Scientist: The target is a peptidylprolyl isomerase, and the binder is an 82-residue minibinder.

The target sequence is: MGLTIEIVAPGDGKTYPRAGDIVSIHYVGTLEDGTQFDSSYDRGRPFQVELGVGAVIKGWEEGVLKLSKGEKAILTIPPNLAYGDEGVPSLIPPNALLKFEMQLLEIHRPVS

The starting binder is: MSEKVKEVLDELINFFKEMDGGEGNSQGAYLKLSKMLKGMSKEEREEVLKYLKEIYEKIPEEEKDKRYFVKILIELVERKQQ

Backbone model:
């Protein structure tokens, strides 16, 4: 099955990111059994990243584009859009389905 | 040192500097570094493994996030040695 998105709280419904944008996102990443493997909240600040350049897993590249500014959602990401059959040693098992509860906080479009 | 090994070490050091500035992206760093490591020859993997282990031992024990990240890379390379 592919990427699924469950809306937790709607955003503005108008402002959507695109490839090349820099987004600010708060998130918690968990394994299927609920084990947390990553969290921007634990670092005390939103995660900032450029979309469309391979700086995040494919599930993020696809899923974040579908969120409007302010939207909070749970992304359920199959392994082929995440870390695949290799996973991440000692952190993410092979063929792991990942869940990310995330909120898209800001969209910054670089000056061209 | 081979050019590919140097590129990996430079990228790792740059990631550490980003972590010190509070802006490190471990997801992106892992994706980039793992791709670079998987593209190495046997000789390059042996060389990079030596340097990764030296770096691991030099990272202060209180820098747990950096030590953990390097340990993940070491394990990734060691899987390929088999």
């Amino acid at each position: 099955m592919g990427l699924t998105i469950e809306i937790v709280a709607p955003g503005d419904g108008k402002t959507y990111p695109r490839a090349g944008d820099i987004v600010s996102i708060h998130y918690v990443g968990t394994l299927e059994d609920g084990t947390q493997f990553d969290s921007s909240y634990d670092r005390g600040r939103p995660f900032q990243v450029e979309l469309g350049v391979g700086a995040v897993i494919k599930g993020w590249e696809e899923g974040v584009l579908k969120l409007s500014k302010g939207e909070k959602a749970i992304l359920t990401i199959p392994p082929n859009l995440a870390y695949g059959d290799e996973g991440v040693p000692s952190l993410i098992p092979p063929n792991a389905l990942l869940k990310f509860e995330m909120q898209l906080l800001e969209i910054h479009r670089p000056v061209s | 040192m081979s050019e590919k090994v140097k590129e990996v070490l430079d990228e790792l050091i740059n990631f550490f500097k980003e972590m010190d500035g509070g802006e490190g992206n471990s997801q992106g760093a892992y994706l980039k570094l793992s791709k670079m490591l998987k593209g190495m020859s046997k000789e390059e993997r042996e060389e990079v493994l030596k340097y990764l282990k030296e770096i691991y031992e030099k990272i202060p024990e209180e820098e747990k996030d950096k030590r953990y990240f390097v340990k993940i890379l070491i394990e990734l390379v060691e899987r390929k040695q088999q």

What is the site like?

Colleague: It is mostly loops. Hydrophobic and aromatic target residues, including V56, I57, Y83, V88, P89 and L91, are accompanied by charged ones such as R43, R45 and E86. All structures here are predicted, and the verdicts on binding are computed from them, not measured.

Scientist: What does E23D do in the binder's loop?

Colleague: It is predicted to strengthen binding and gives the new working design. Glutamate only grazes target R45, whereas aspartate forms a salt bridge with it, perhaps because the shorter chain positions the charge better in this pose.

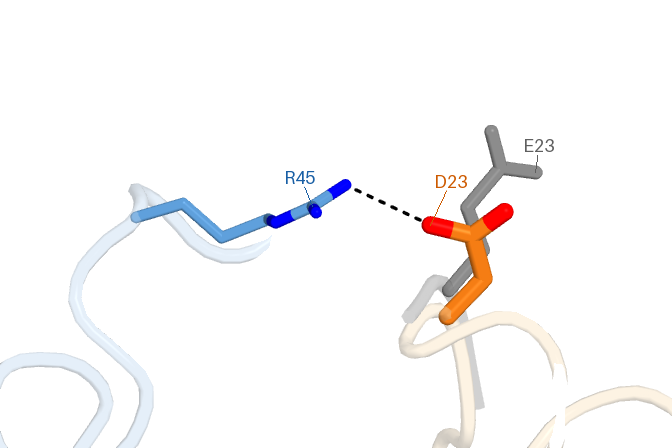
E23D beside target R45, with the old side chain gray, the new one orange and target residues blue. These views use one predicted model apiece and draw its polar contacts as dashes; the description keeps to bonds found in a majority of the models.

Scientist: And G22Y+N25I, in the same loop?

Colleague: That is computed to be unfavorable, so it is dropped. Binder G22 had brushed target R45, while N25 lay against target F47 and hydrogen-bonded to the A55 backbone. Isoleucine's side chain cannot make that bond, but the variant has no reliable pose to reveal the cause.

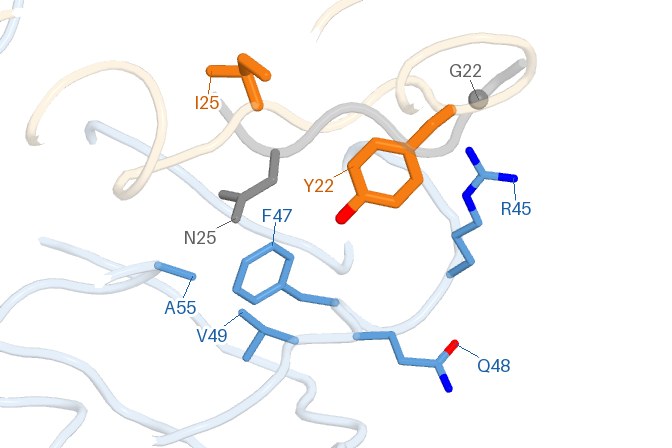
G22Y+N25I with target R45, F47 and A55.

Scientist: What about I72A+R79A in helix 4?

Colleague: Binding is predicted to weaken. Binder I72 had packed against target V88 and P89, and R79 against P89 while hydrogen-bonding to the E86 backbone. The alanines retain little of this, presumably for lack of reach, and binder Q27 and Y30 lose contacts too.

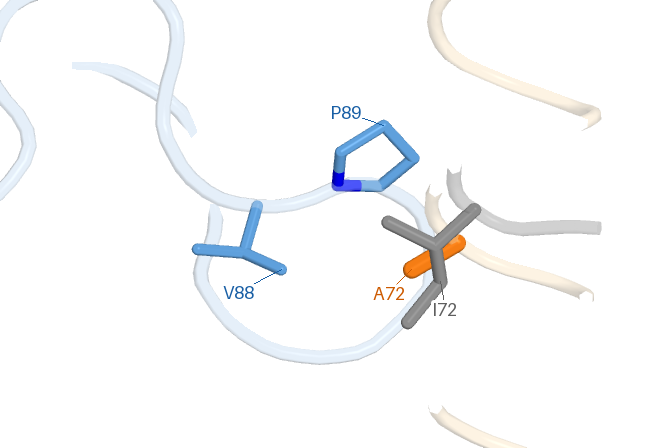
I72A with target V88 and P89.

Scientist: How does N25F+Q27F fare, spanning the loop and helix 2?

Colleague: It is computed to be highly unfavorable. The binder gives up the amides that hydrogen-bond to the backbone of target A55 and I57. That may matter, but the variant cannot be placed with confidence.

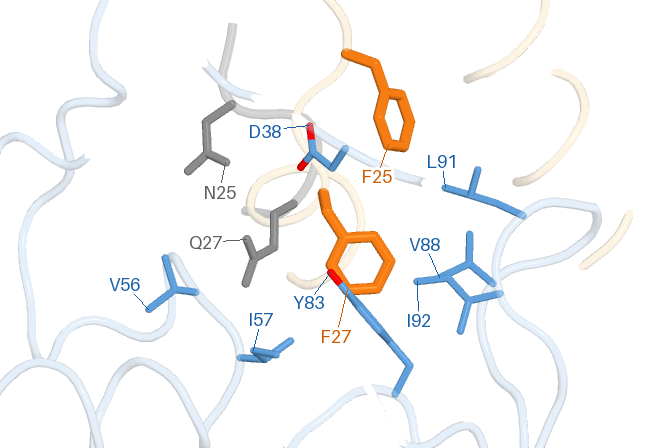
N25F+Q27F laid onto the earlier design's pose, with target V56, I57 and Y83.

Scientist: And tryptophans there, N25W+Q27W?

Colleague: They are predicted to weaken binding greatly. The same amides give way to still larger rings, so crowding is plausible, though the pose is again uncertain. The working design still carries only E23D.

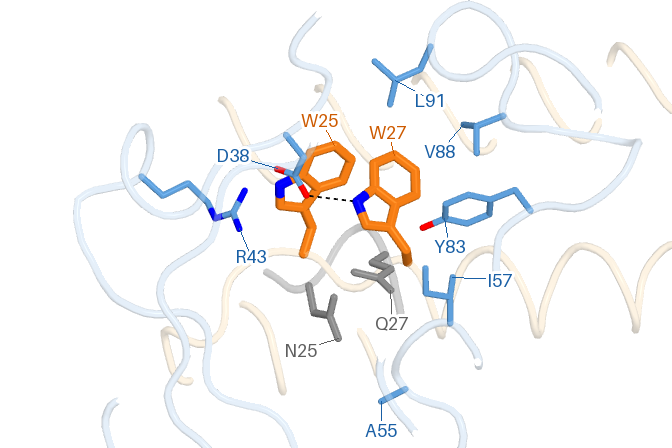
N25W+Q27W with target A55, I57 and Y83.

Scientist: What comes of I13E+D23E, which changes helix 1 and restores the loop's glutamate?

Colleague: This step is computed to be favorable, and both mutations are kept. Binder position 13 has no stable target contact before or after, and position 23 loses its salt bridge to target R45. Elsewhere, binder S34 gains a hydrogen bond to target E86, and L76 packs against that same glutamate. Contacts at the mutated positions do not explain the gain.

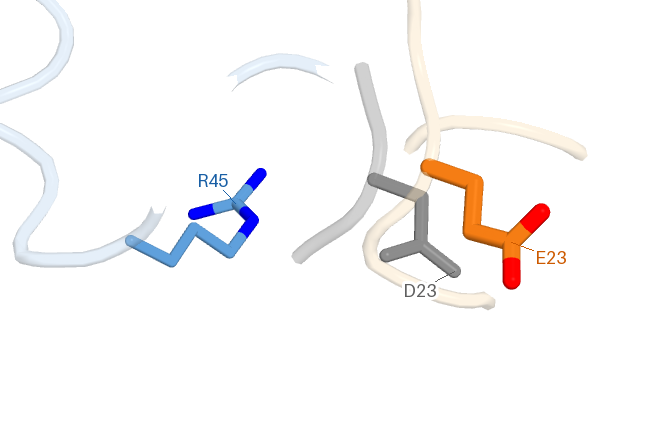
D23E with target R45.

Scientist: What about N25F+S26P in the loop?

Colleague: The pair is predicted to strengthen binding and joins the working design. Binder position 25 leaves target F47 and A55, and its new ring settles against Y83, V88 and L91, a patch suited to a nonpolar side chain. Binder Q27 also reaches target Y83, although binder L31 and S34 each lose a contact. P26 makes no lasting contact but may stiffen the loop, so neither mutation gets sole credit.

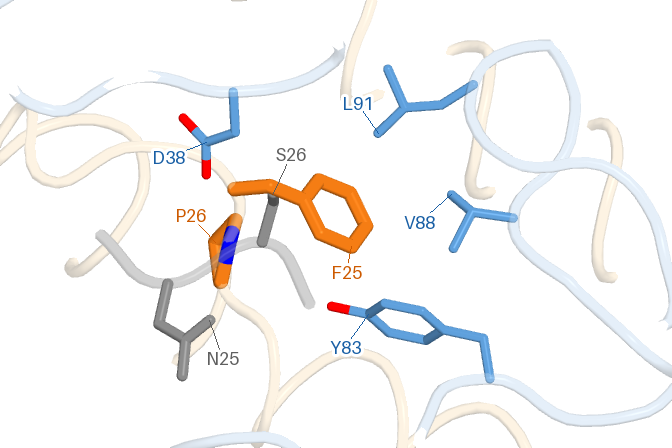
N25F+S26P with target Y83, V88 and L91, the old binder laid onto the new pose.

Scientist: And Y68L+K80L in helix 4?

Colleague: The result is computed to be unfavorable. Binder Y68 had packed against target S90 and hydrogen-bonded to its backbone, while K80 formed a salt bridge with target E86. Leucine can supply neither polar interaction, and neither replacement stays in contact.

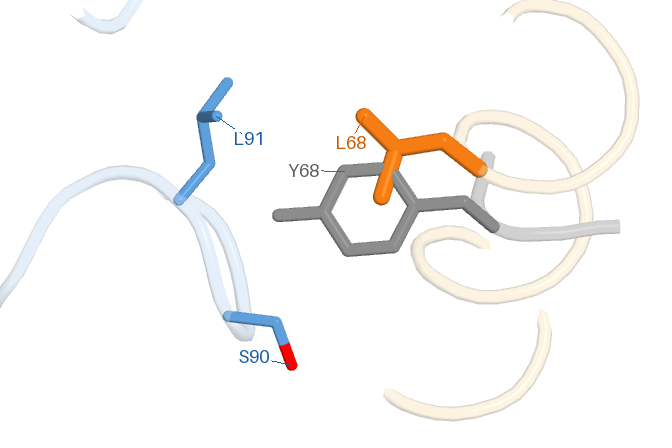
Y68L with target S90 and L91.

Scientist: What does the loop mutation G24K do?

Colleague: It is predicted to weaken binding sharply. The glycine only skims target D38 and R43, and the lysine variant has no dependable pose. The loop may need glycine's small size or backbone freedom.

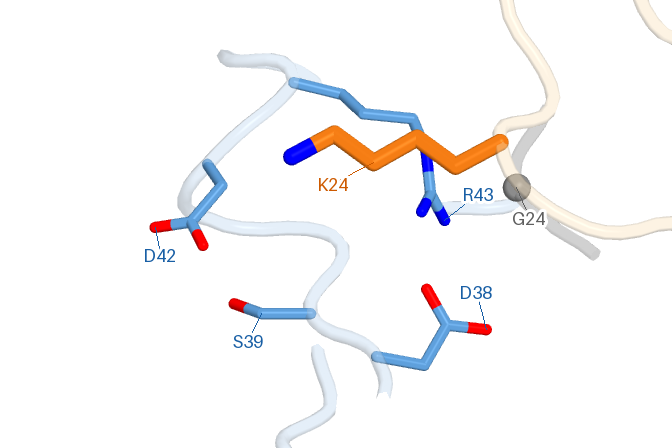
G24K laid onto the earlier design's pose, with target D38 and R43.

Scientist: How about E23P+E75D, in the loop and helix 4?

Colleague: That combination is computed to be very unfavorable. In the current working design, E23 forms a salt bridge with target R45 and rests on F47; proline does neither. Binder D75 still packs against target P89 but loses the hydrogen bond to S90, perhaps being too short. Either mutation could be responsible.

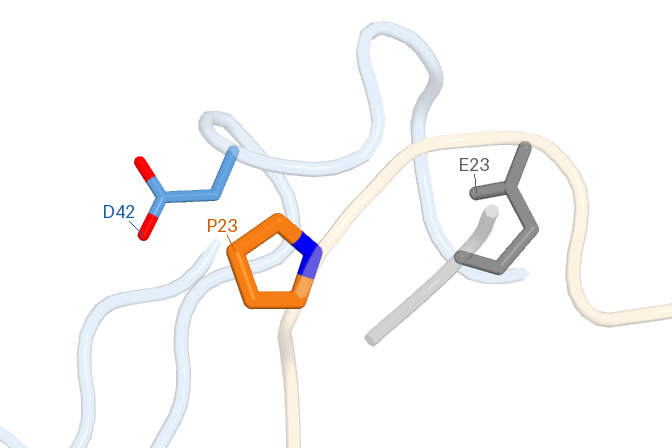
E23P with target D42, the old binder laid onto the new pose.

Scientist: And K80L by itself?

Colleague: Binding is predicted to weaken greatly. The salt bridge to target E86 disappears, and binder Y30 and I72 lose contacts along target G87 to P89. Binder K38 pairs with E86 instead, apparently without compensating. Why the penalty is milder alongside Y68L is unclear.

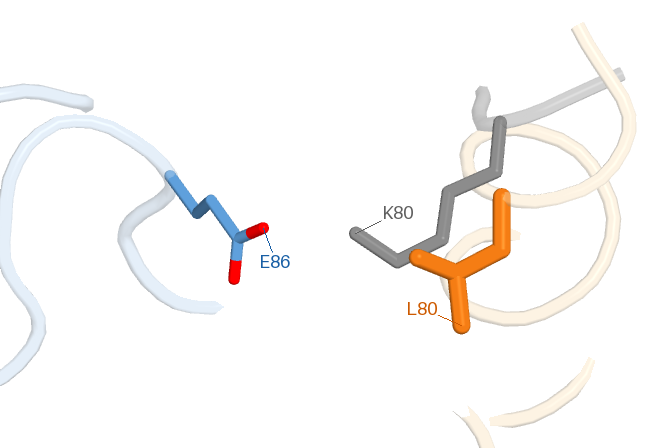
K80L with target E86.

Scientist: What about K80H?

Colleague: Predicted binding is essentially unchanged, and the working design keeps lysine. Histidine replaces the salt bridge with a hydrogen bond to target E86, suggesting that another polar partner can serve here.

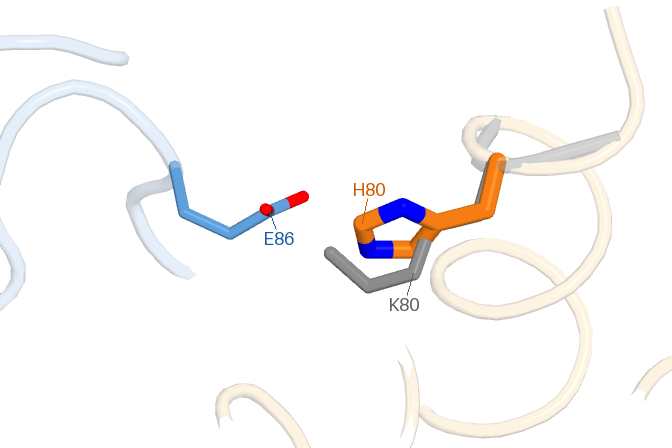
K80H with target E86.

Scientist: How does E23Y+L76S fare, in the loop and helix 4?

Colleague: It is computed to be strongly unfavorable. Binder position 23 trades its contacts with target R45 and F47 for a backbone hydrogen bond to R43. The small serine loses leucine's packing against target E86 and only grazes P89. Binder Q27 and Y30 also shed contacts, so the cost may be spread out.

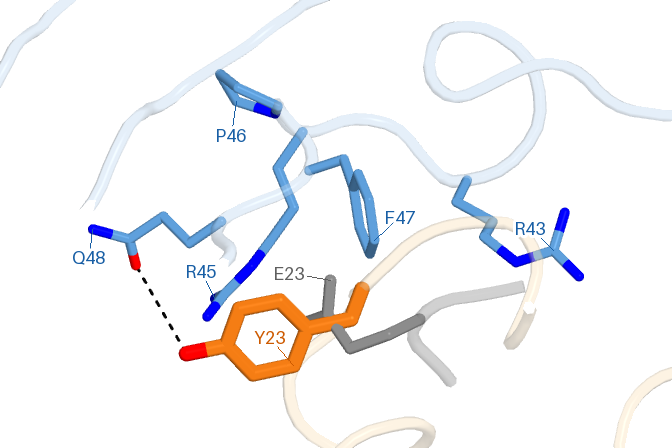
E23Y with target R43, R45 and F47.

Scientist: And R79A alone?

Colleague: This mutation is predicted to weaken binding. The arginine had held target E86 by both a salt bridge and a hydrogen bond to its backbone, while lying against P89. Alanine does none of this, and a regained hydrogen bond from binder S34 to E86 seems insufficient.

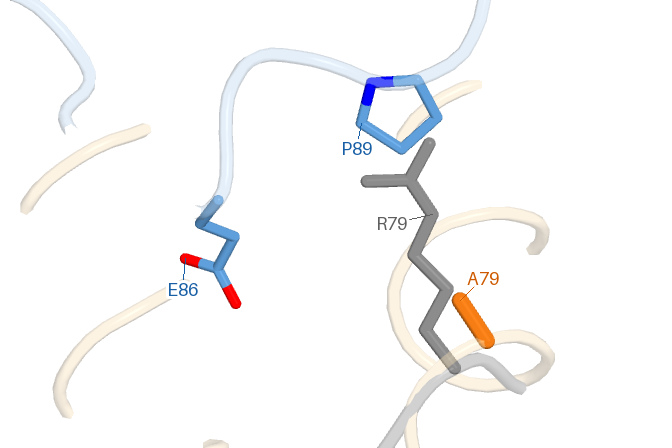
R79A with target E86 and P89.

Scientist: What happens with G22W+I72M, in the loop and helix 4?

Colleague: The step is computed to be highly unfavorable. Yet binder position 22 keeps its backbone hydrogen bond to target R43, and methionine packs against target V88 and P89 as isoleucine did. The contacts leave this result unexplained.

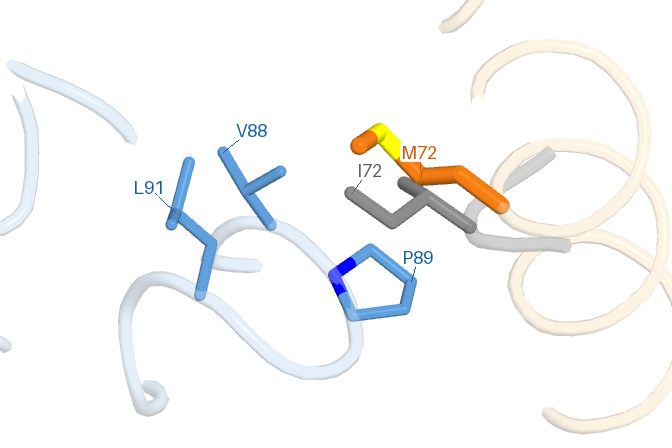
I72M with target V88, P89 and L91.

Scientist: And G24Y+I72M?

Colleague: Together they are predicted to weaken binding severely. Tyrosine packs against target R43 and F47, where glycine made only glancing contact with D38 and R43. Methionine shifts from target P89 to L91, and binder Q27 loses target Y83. The ring may distort the loop, but I72M could also contribute.

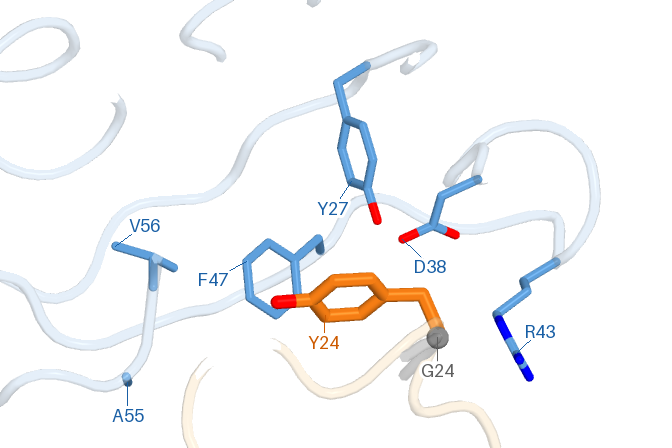
G24Y with target D38, R43 and F47.

Scientist: What about L31M+K80R, in helices 2 and 4?

Colleague: Though conservative, the pair is computed to be very unfavorable. Arginine preserves the salt bridge to target E86, while methionine keeps target I57 but exchanges Y83 for V56. Binder Q27 also loses Y83, and Y30 and R79 lose contacts. Disturbed packing is a plausible cause, but neither mutation is isolated.

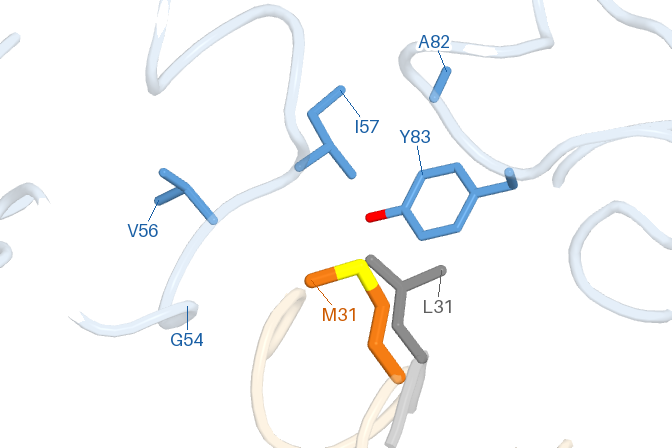
L31M with target V56, I57 and Y83.

Scientist: And Y68F+E75K in helix 4?

Colleague: The pair is computed to be about neutral and is not kept. Without its hydroxyl, binder position 68 lets go of target S90 and merely brushes L91. Lysine at 75 packs against target P89 and hydrogen-bonds to S90 just as glutamate did, so reach may matter more than charge.

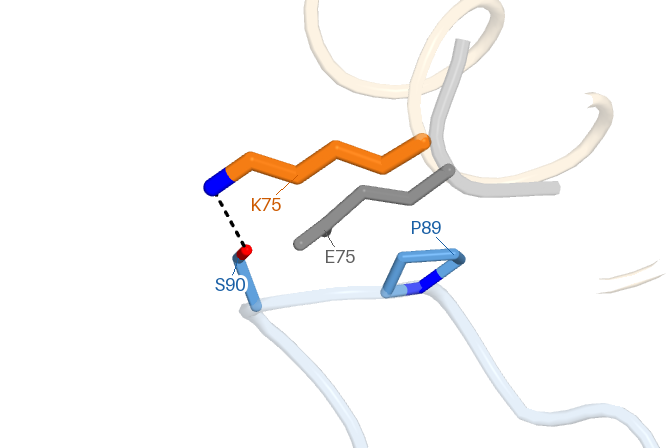
E75K with target P89 and S90.

Scientist: Which design is best overall?

Colleague: The one carrying I13E+N25F+S26P, with position 23 back at its original glutamate. It is predicted to bind far more strongly than the start, and its interface is modelled with confidence.

Its sequence is: MSEKVKEVLDELENFFKEMDGGEGFPQGAYLKLSKMLKGMSKEEREEVLKYLKEIYEKIPEEEKDKRYFVKILIELVERKQQ

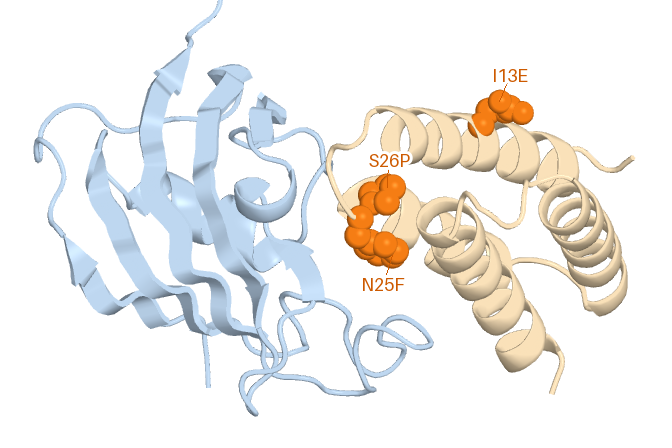
The whole final complex, with the target pale blue, the binder pale orange and side chains that differ from the start as orange spheres.

Scientist: So what does this target want from a binder?

Colleague: The predictions favor close hydrophobic packing around target Y83. Binder F25 and Y30 supply aromatic rings, L31 a branched chain against target I57 and Y83, and I72 another against V88 and P89. Binder Q27 packs here too, and its amide and the G28 backbone hydrogen-bond to the target's main chain.

Around that core, they favor complementary polar groups: an acid at binder 23 for target R45, and arginine at 79 with lysine or histidine at 80 for target E86, which binder L76 also packs against. Binder position 75 appears to suit a long polar chain of either charge, and 68 seems to tolerate tyrosine or phenylalanine.

They disfavor stripping the polar groups from binder 79 or 80, and putting lysine at 24. With less certainty, since those mutations come in pairs, they also disfavor large rings at 22, 24 or 27 and methionine in place of the branched residues at 31 and 72.